# Fitting a minibinder to a gluconate 2-dehydrogenase subunit 3 family protein

The binder covers a surface where helices and adjoining loops present aromatic and aliphatic side chains, with arginines among them. This surface belongs to a gluconate 2-dehydrogenase subunit 3 family protein from Burkholderiales. All structures here, and the effect of every mutation, come from computation rather than measurement.

Target sequence: MEATRLFERRKFLKIALIGVGGTIAAATAGVGYLTLTNRFRERYGKLLVFDGHLADVVHALAEASVPDAPGFPSVEQAEVVPRMDEEMFFVNDKISSDVKAGLYLLDMLPLAHGHLSRLSRMSVSERRAFLSRASHTHDDTVRVVISNLSGMMRWYYYGHPSTWKAIGYDGPFMNLPEKRSEQRVLYAQLVANATSGATT

Starting binder, 78 residues: DEFLDELEEFMKEAGFSDKTTEKVVDYAEEELDSDDEEFKELKDDFLYYYKEFKKYGSVETYFMLMFIVFNLIHRVFQ

Backbone model:
């Protein structure tokens, strides 16, 4: 996916810096908190890249990153989480690792700012308020992580046909490579195998 | 070269309705004078990738422009 590479090069270098530079004290406390509270919503079947914790974080961030208004589909209806999982499966490991690190960072960020809840455990309105405040700080690292990951949620959301009527879009105009050719077949096979317990 | 003219041009070419294009361009016009750093980054990225898109027409630059437009649309419809 060539467009993913261009996008990821410019923006994901900044996420990699945050993943390395922002982790020391908050990560130790955050890992402990996650271990003690090991409670994730199980909204999705078997995924190939995201575990239950990260799938819950992606869902929560997507909910906070898209419209909550009549005429707009839900995160589930736009299939944001499984479509992101599929793309992360085919990108190189550095990119998927950086995305995972960013998701963990955002999930734990409220704890570093005096909240008692991870981002994914807040209400949608609380998540939006927190992300808005955090995105207006002078900490460029945090602002860039929020911008990049929220932008990715919108990319998957508005890239789904269920949103196009609401935003007045009639679909891609370029002759794009068909993503679902061999990659979609492979991904669907691997998901089916993982779900049924290693049949064929 | 004007950000608003190029945004309008791209959105119409990309397949957005005149109504949606007008809403996004009007929003962007109001935000030109703001202190919103995220908007300034979207504007700078748009200008960069649209220049590359006009020059090469690559799928990669098209995706970057669509990413930017979807984020501007979100600001309009949020």
């Amino acid at each position: 996916m060539e467009a993913t590479r261009l996008f990821e090069r410019r923006k994901f270098l900044k996420i990699a810096l945050i993943g390395v530079g922002g982790t020391i004290a908050a990560a130790t406390a955050g890992v402990g908190y996650l271990t003690l509270t090991n409670r994730f919503r199980e909204r999705y079947g078997k995924l190939l890249v995201f575990d239950g914790h990260l799938a819950d974080v992606v869902h929560a961030l997507a909910e906070a990153s898209v419209p909550d208004a009549p005429g707009f589909p839900s995160v589930e209806q736009a299939e944001v989480v499984p479509r992101m999982d599929e793309e992360m499966f085919f990108v190189n490991d550095k990119i998927s690792s950086d995305v995972k690190a960013g998701l963990y960072l955002l999930d734990m960020l409220p704890l570093a700012h005096g909240h008692l809840s991870r981002l994914s455990r807040m209400s949608v309105s609380e998540r939006r308020a927190f992300l808005s405040r955090a995105s207006h700080t002078h900490d460029d690292t945090v602002r860039v992580v929020i911008s990049n990951l929220s932008g990715m949620m919108r990319w998957y959301y508005y890239g789904h046909p269920s949103t196009w009527k609401a935003i007045g879009y009639d679909g891609p105009f370029m002759n794009l490579p068909e993503k679902r050719s061999e990659q979609r077949v492979l991904y669907a096979q691997l998901v089916a195998n993982a779900t049924s317990g290693a049949t064929t | 070269d004007e950000f608003l003219d190029e945004l309008e041009e791209f959105m119409k070419e990309a397949g957005f309705s005149d109504k949606t294009t007008e809403k996004v361009v009007d929003y962007a016009e109001e935000e030109l004078d703001s202190d919103d750093e995220e908007f300034k980054e979207l504007k700078d990225d748009f200008l960069y990738y649209y220049k590359e898109f006009k020059k090469y027409g690559s799928v990669e630059t098209y995706f970057m422009l669509m990413f930017i437009v979807f984020n501007l649309i979100h600001r309009v419809f949020q």

The binder's fourth helix lies against target Arg154, Trp155 and Tyr158, while the loop after its first helix follows the target from Gly168 to Asp170. Each design is made from, and compared with, the parent sequence, meaning the best one so far.

## The fourth helix and the aromatic patch

What does Phe70Leu/Phe77Thr do in the binder's fourth helix? It is predicted to impair binding severely. Binder Phe70 normally rests on target Trp155, Tyr158 and Gly159, and Phe77 on target Phe72 and Ile167. With both rings replaced, the binder cannot be placed reliably. Lost nonpolar surface is a likely cause, though the two mutations cannot be separated here.

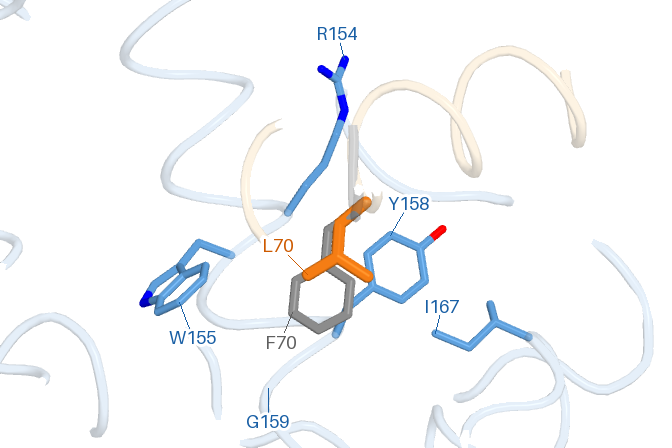
Phe70Leu, with the old side chain in gray, the new one in orange, and target residues including Trp155 and Tyr158 in blue. In every panel, a dashed line is a polar contact in that particular model; only those that persist from model to model count as bonds in the text.

How does Glu13Leu/Phe67Tyr compare with the parent sequence? It ranks about the same and is not kept. In the first helix, binder Leu13 settles against target Phe173, which the glutamate only grazes. In the fourth, Tyr67 retains contact with target Gly151 and Trp155 but not Phe7. The changes may each be small, or may cancel.

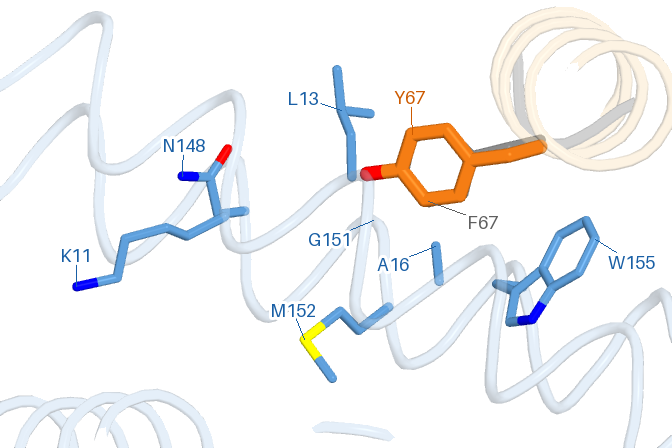
Phe67Tyr beside target Gly151, Met152 and Trp155.

What happens with His74Phe, further along the fourth helix? The design scores far below the parent sequence. Binder His74 sits against target Val66, Arg154 and Tyr158 and hydrogen-bonds to Arg154, whereas the mutant yields no dependable complex. Phenylalanine is somewhat larger and lacks ring nitrogens, suggesting that aromatic character alone does not satisfy this site.

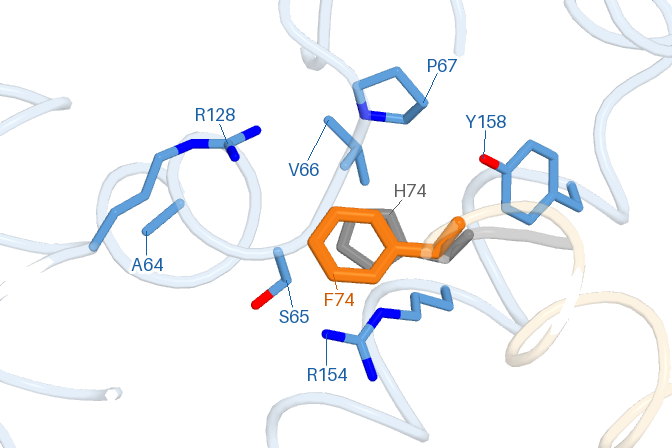
His74Phe among target Val66, Arg154 and Tyr158.

What is the effect of Phe77Ile, near the binder's C-terminus? It is predicted to improve binding and enters the parent sequence. The phenylalanine touches target Phe72 and Ile167, while the isoleucine meets target Pro67, Phe72 and Tyr158. Nearby, binder Phe70 gains contact with target Ile167, binder Asn71 leans on target Arg154, and binder His74 adds a hydrogen bond to target Tyr158. Binder Asp45 loses its salt bridge to target Arg10, and binder Ile73 leaves target Tyr158. A compact, branched hydrophobic side chain may let this end of the helix seat better.

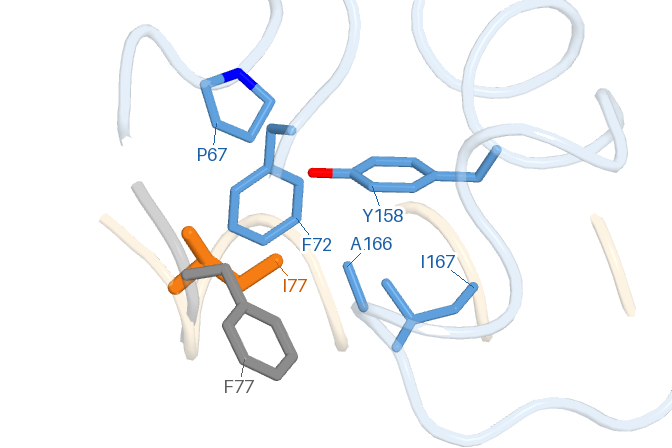
Phe77Ile with target Pro67, Phe72, Tyr158 and Ile167.

## The binder's loops and position 74

Where does Ser17Leu, in the loop after the first helix, rank? It ranks lower than the parent sequence. Both residues touch target Gly168 and form a backbone hydrogen bond with it, so the local contacts do not explain the drop. Further away, binder Tyr62 loses its hydrogen bond to target Tyr169, which may reflect a shift in how the binder sits.

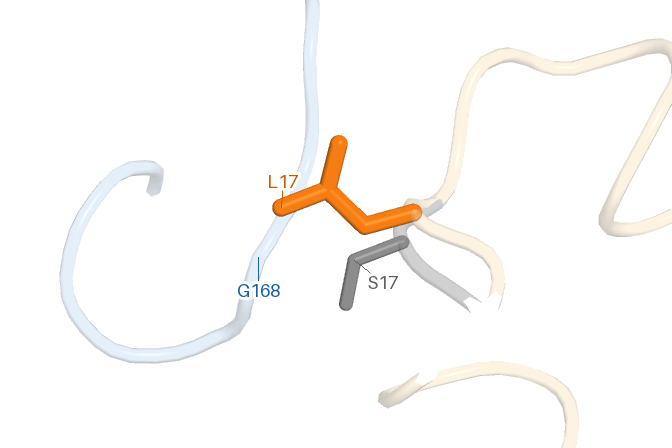
Ser17Leu next to target Gly168.

What follows from introducing two tryptophans with Gly57Trp/His74Trp? The pair is predicted to be highly damaging. In the parent sequence, binder His74 fits among target Val66, Pro67, Arg154 and Tyr158, hydrogen-bonding to the last two and to the backbone of target Ser65. Binder Gly57, in a loop, only brushes target Met174. No reliable arrangement emerges for the mutant. Tryptophan may be too bulky for the histidine's site, although replacing a loop glycine could also strain the binder.

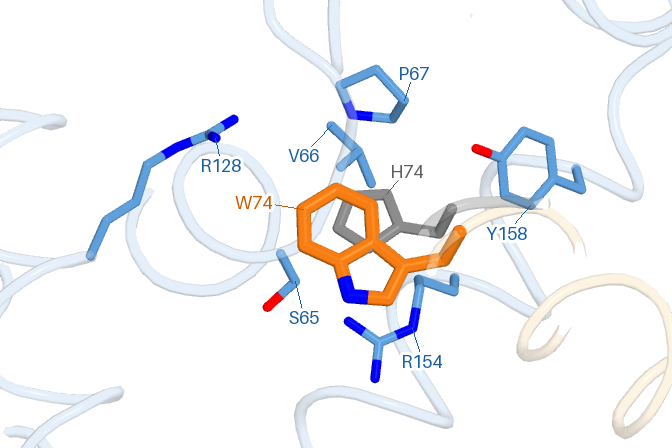
His74Trp with target Ser65, Val66, Arg128, Arg154 and Tyr158.

And when the pairing is Glu37His/His74Trp? This design also ranks far lower. Binder Glu37, in the third helix, has only marginal contact with target Arg143, and the mutant's placement is again uncertain. His74Trp is never tested alone, but as the shared mutation it is the likelier cause.

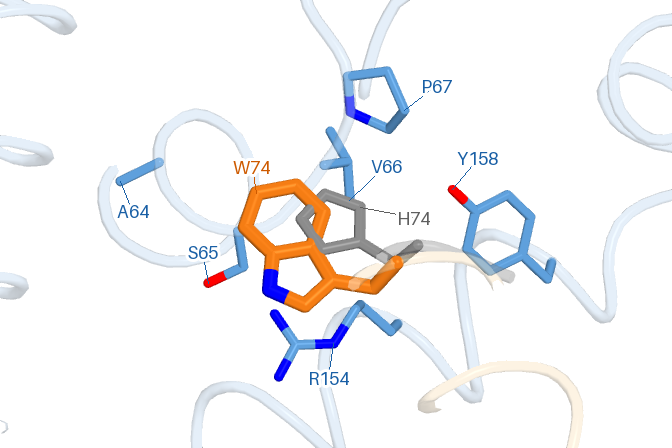
His74Trp with target Ala64, Ser65, Pro67, Arg154 and Tyr158.

How does the binder's first loop respond to Phe16Tyr? The added hydroxyl is predicted to impair binding greatly. Either ring lies against target Tyr169. Elsewhere, binder Asn71 stops leaning on target Arg154, and binder Asp45 regains its salt bridge with target Arg10. These shifts hardly account for so large a loss. One possibility is that the hydroxyl enters a space with no polar partner.

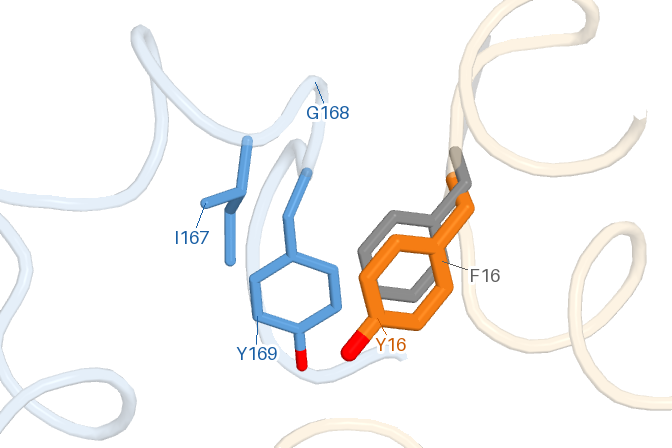
Phe16Tyr alongside target Ile167, Gly168 and Tyr169.

What about smaller side chains at both sites, as in Phe16Asn/His74Val? The design scores far below the parent sequence, and its bound position is unresolved. Asparagine removes the ring that meets target Tyr169, while valine cannot reproduce the histidine's hydrogen bonds to target Ser65, Arg154 and Tyr158. Either loss could be responsible.

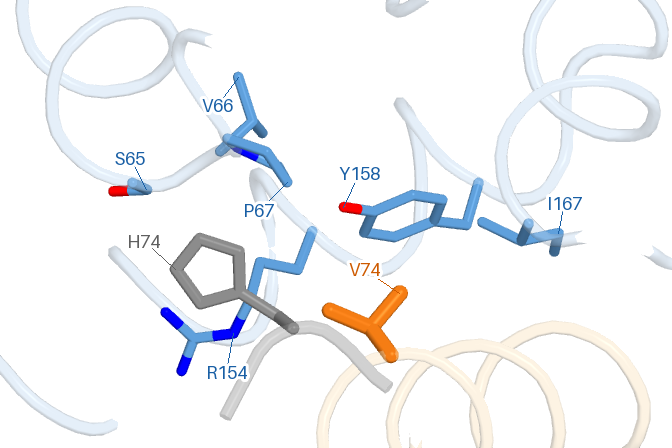
His74Val near target Ser65, Val66, Arg154 and Tyr158.

## Around target Trp155 and Phe173

How does Phe16Tyr/Phe63Tyr fare? It ranks lower than the parent sequence. Binder Tyr16 still meets target Tyr169, and Tyr63, in the fourth helix, keeps target Trp155 and Leu176 but loses Arg180. Binder Tyr62 gains target Pro172, but binder Glu41 loses its salt bridge to target Arg143, and binder Phe70 and Asn71 lose their packing against target Ile167 and Arg154, respectively. The drop is smaller than with Phe16Tyr alone, so Phe63Tyr may compensate in part, for reasons the contacts leave unclear.

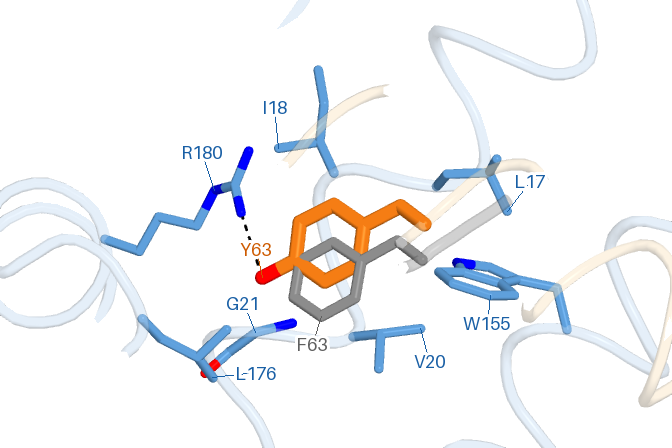
Phe63Tyr with target Trp155, Leu176 and Arg180.

What comes of Met64Ala/Phe67Tyr, about one turn apart in the fourth helix? The pair is predicted to be advantageous, and both mutations are carried forward. Binder Met64 has no consistent partner in the parent sequence, whereas Ala64 touches target Leu6. Binder Tyr67 covers target Gly151 and Trp155, as the phenylalanine does. The short alanine may allow a closer fit to the target's N-terminal helix, but neither mutation can be credited alone.

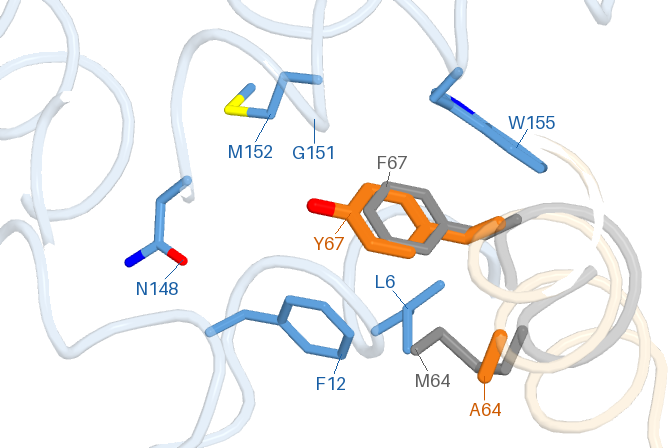
Met64Ala and Phe67Tyr with target Leu6, Gly151 and Trp155.

What if Glu60Tyr/Tyr67Phe restores that phenylalanine and places a tyrosine earlier in the helix? The design scores below the parent sequence. Binder Glu60 lies against target Arg5, while Tyr60 merely skims target Arg10, and binder Val59 loses contact with target Pro177. Position 67 keeps the same partners. An acidic residue may suit these arginines better, though the missing hydroxyl at 67 could also matter.

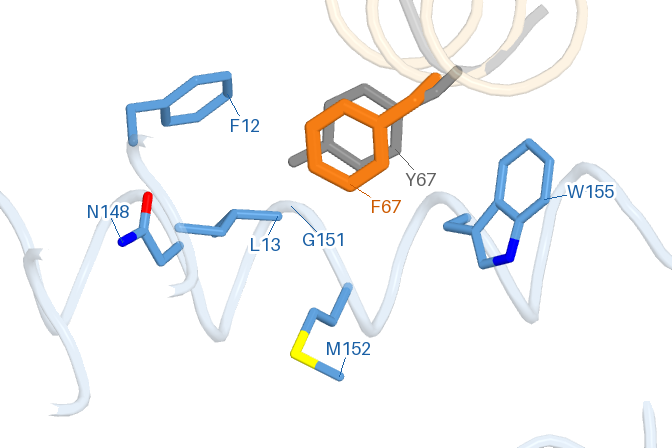
Tyr67Phe near target Asn148, Gly151 and Trp155.

What does Ala14Glu do at the end of the binder's first helix? It is predicted to be tolerated, ranking about level, and the parent sequence stays unchanged. Alanine touches target Phe173. Glutamate reaches target Tyr169 and Pro172 as well, hydrogen-bonding to Tyr169 and the Phe173 backbone, and binder Phe63 picks up target Met1 and Glu2. However, binder Tyr62 loses its own bond to target Tyr169, and binder Met66 leaves target Trp155. The gains and losses appear to offset each other.

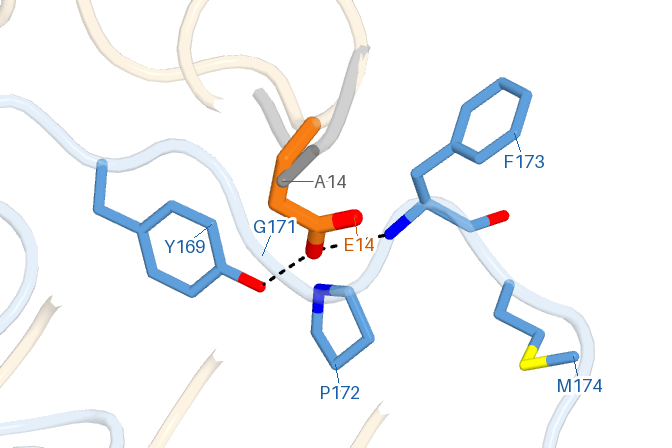
Ala14Glu beside target Tyr169, Pro172 and Phe173.

## Along target Arg154 and Tyr158

How does Asn71His/Ile77Arg affect the fourth helix? It is predicted to impair binding sharply. Binder Asn71 hydrogen-bonds to target Arg154, which His71 scarcely reaches. Binder Arg77 keeps target Phe72 and bonds to the backbone of target Ala166, but gives up the isoleucine's contacts with target Pro67 and Tyr158. Binder His74 also loses target Pro67. Both the lost bond at 71 and a charge in a nonpolar site plausibly contribute.

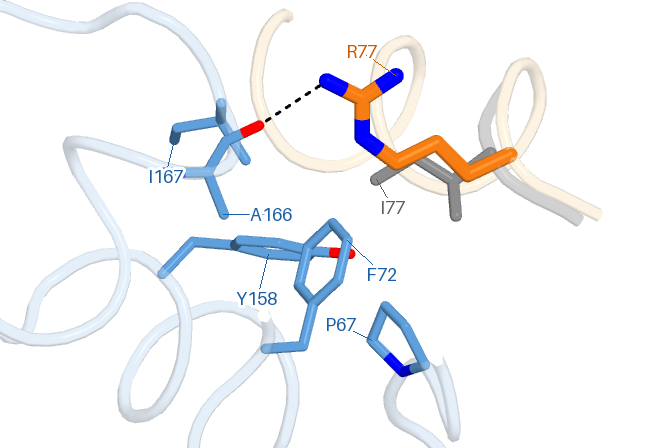
Ile77Arg among target Pro67, Phe72, Tyr158 and Ala166.

Where does Phe70Leu rank on its own? It ranks far lower than the parent sequence. The binder's phenylalanine spans target Trp155, Tyr158, Gly159 and Ile167, while leucine reaches only Trp155 and Tyr158. Binder Ala14 and Val59 also part from target Phe173 and Pro177, respectively, and binder Tyr62 loses its bond to target Tyr169. Since leucine is also hydrophobic, the ring's size and flat shape seem to matter.

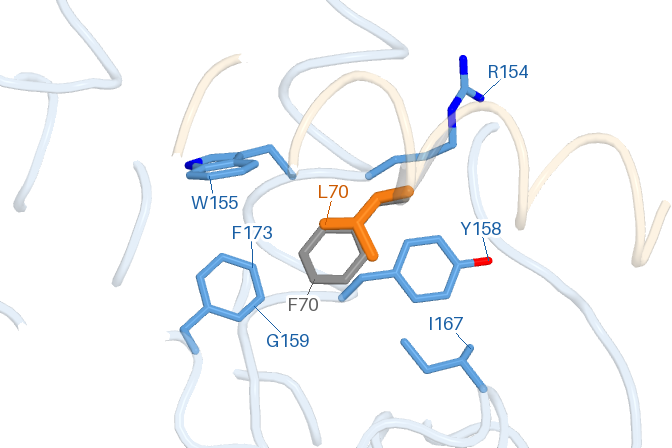
Phe70Leu with target Trp155, Tyr158, Gly159 and Ile167.

What is the result of Phe63Asn/Phe70Met? The combination is predicted to be very damaging. Binder Asn63 retains target Trp155 but loses Ala3 and Leu176, and Met70, like leucine, misses target Gly159 and Ile167. Binder Ala14 again leaves target Phe173, and binder Tyr62 no longer bonds to target Tyr169. This fits a need for a ring at 70, although the polar residue at 63 may share the blame.

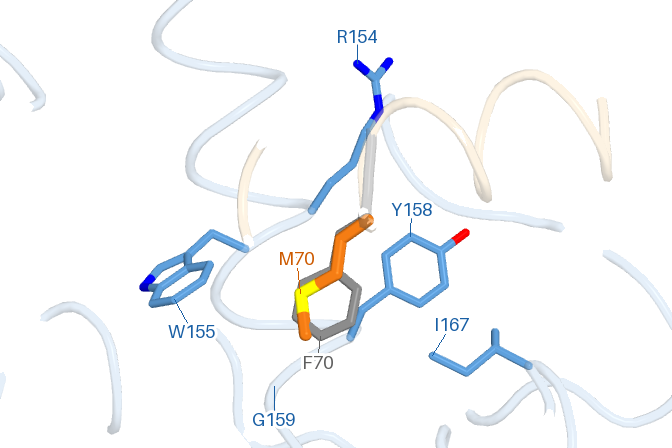
Phe70Met with target Trp155, Tyr158, Gly159 and Ile167.

How does Glu41Met/Asn71Gln, in the third and fourth helices, compare? It scores above the parent sequence, and both mutations are kept. Binder Glu41 only grazes target Arg143, and Met41 has no lasting target contact. Binder Gln71 preserves the asparagine's packing and hydrogen bond with target Arg154 and adds a bond to the backbone of target Gly151. Glutamine's extra methylene offers a plausible explanation through longer reach, but the mutation is not tested alone.

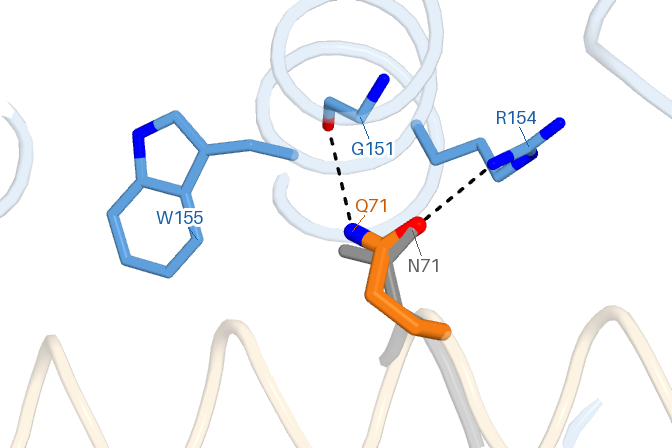
Asn71Gln beside target Gly151, Arg154 and Trp155.

## The interface as a whole

The best design carries Glu41Met/Met64Ala/Phe67Tyr/Asn71Gln/Phe77Ile. It ranks far higher than the starting binder, and its interface is predicted with confidence.

Final sequence: DEFLDELEEFMKEAGFSDKTTEKVVDYAEEELDSDDEEFKMLKDDFLYYYKEFKKYGSVETYFALMYIVFQLIHRVIQ

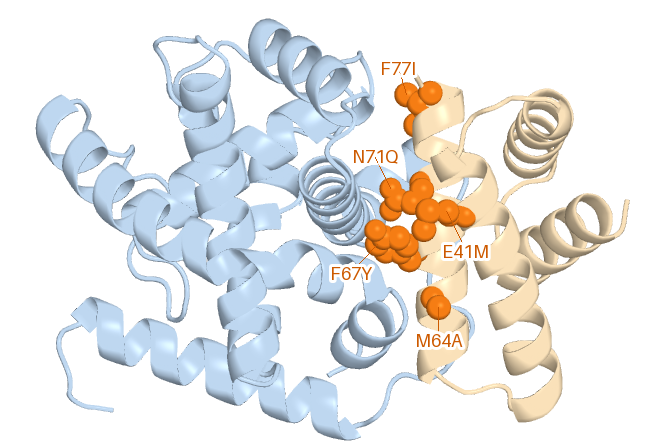
The whole final complex, with the target in pale blue, the binder in pale orange, and side chains that differ from the start as orange spheres.

The predictions favor a binder whose fourth helix combines close nonpolar packing with well-placed hydrogen bonds. Binder position 70 suits phenylalanine, spanning target Trp155, Tyr158, Gly159 and Ile167. Position 74 suits histidine, bonding to target Ser65, Arg154 and Tyr158, and position 77 suits the branched isoleucine, against target Pro67 and Phe72. Glutamine at 71, alanine at 64 and tyrosine at 67 are also favored, though only on the evidence of paired mutations. Phenylalanine at 63 and glutamate at 60 are retained on similarly indirect grounds.

In the binder's first loop, the predictions favor Phe16 against target Tyr169, flanked by Gly15 and Ser17, whose backbones bond to the target's. They argue against tyrosine at 16, leucine at 17, smaller nonaromatic residues at 70 and the tested replacements for His74. Polar or charged residues at 77 appear only in double mutants, but both rank far lower, so a compact hydrophobic side chain is the better-supported choice there.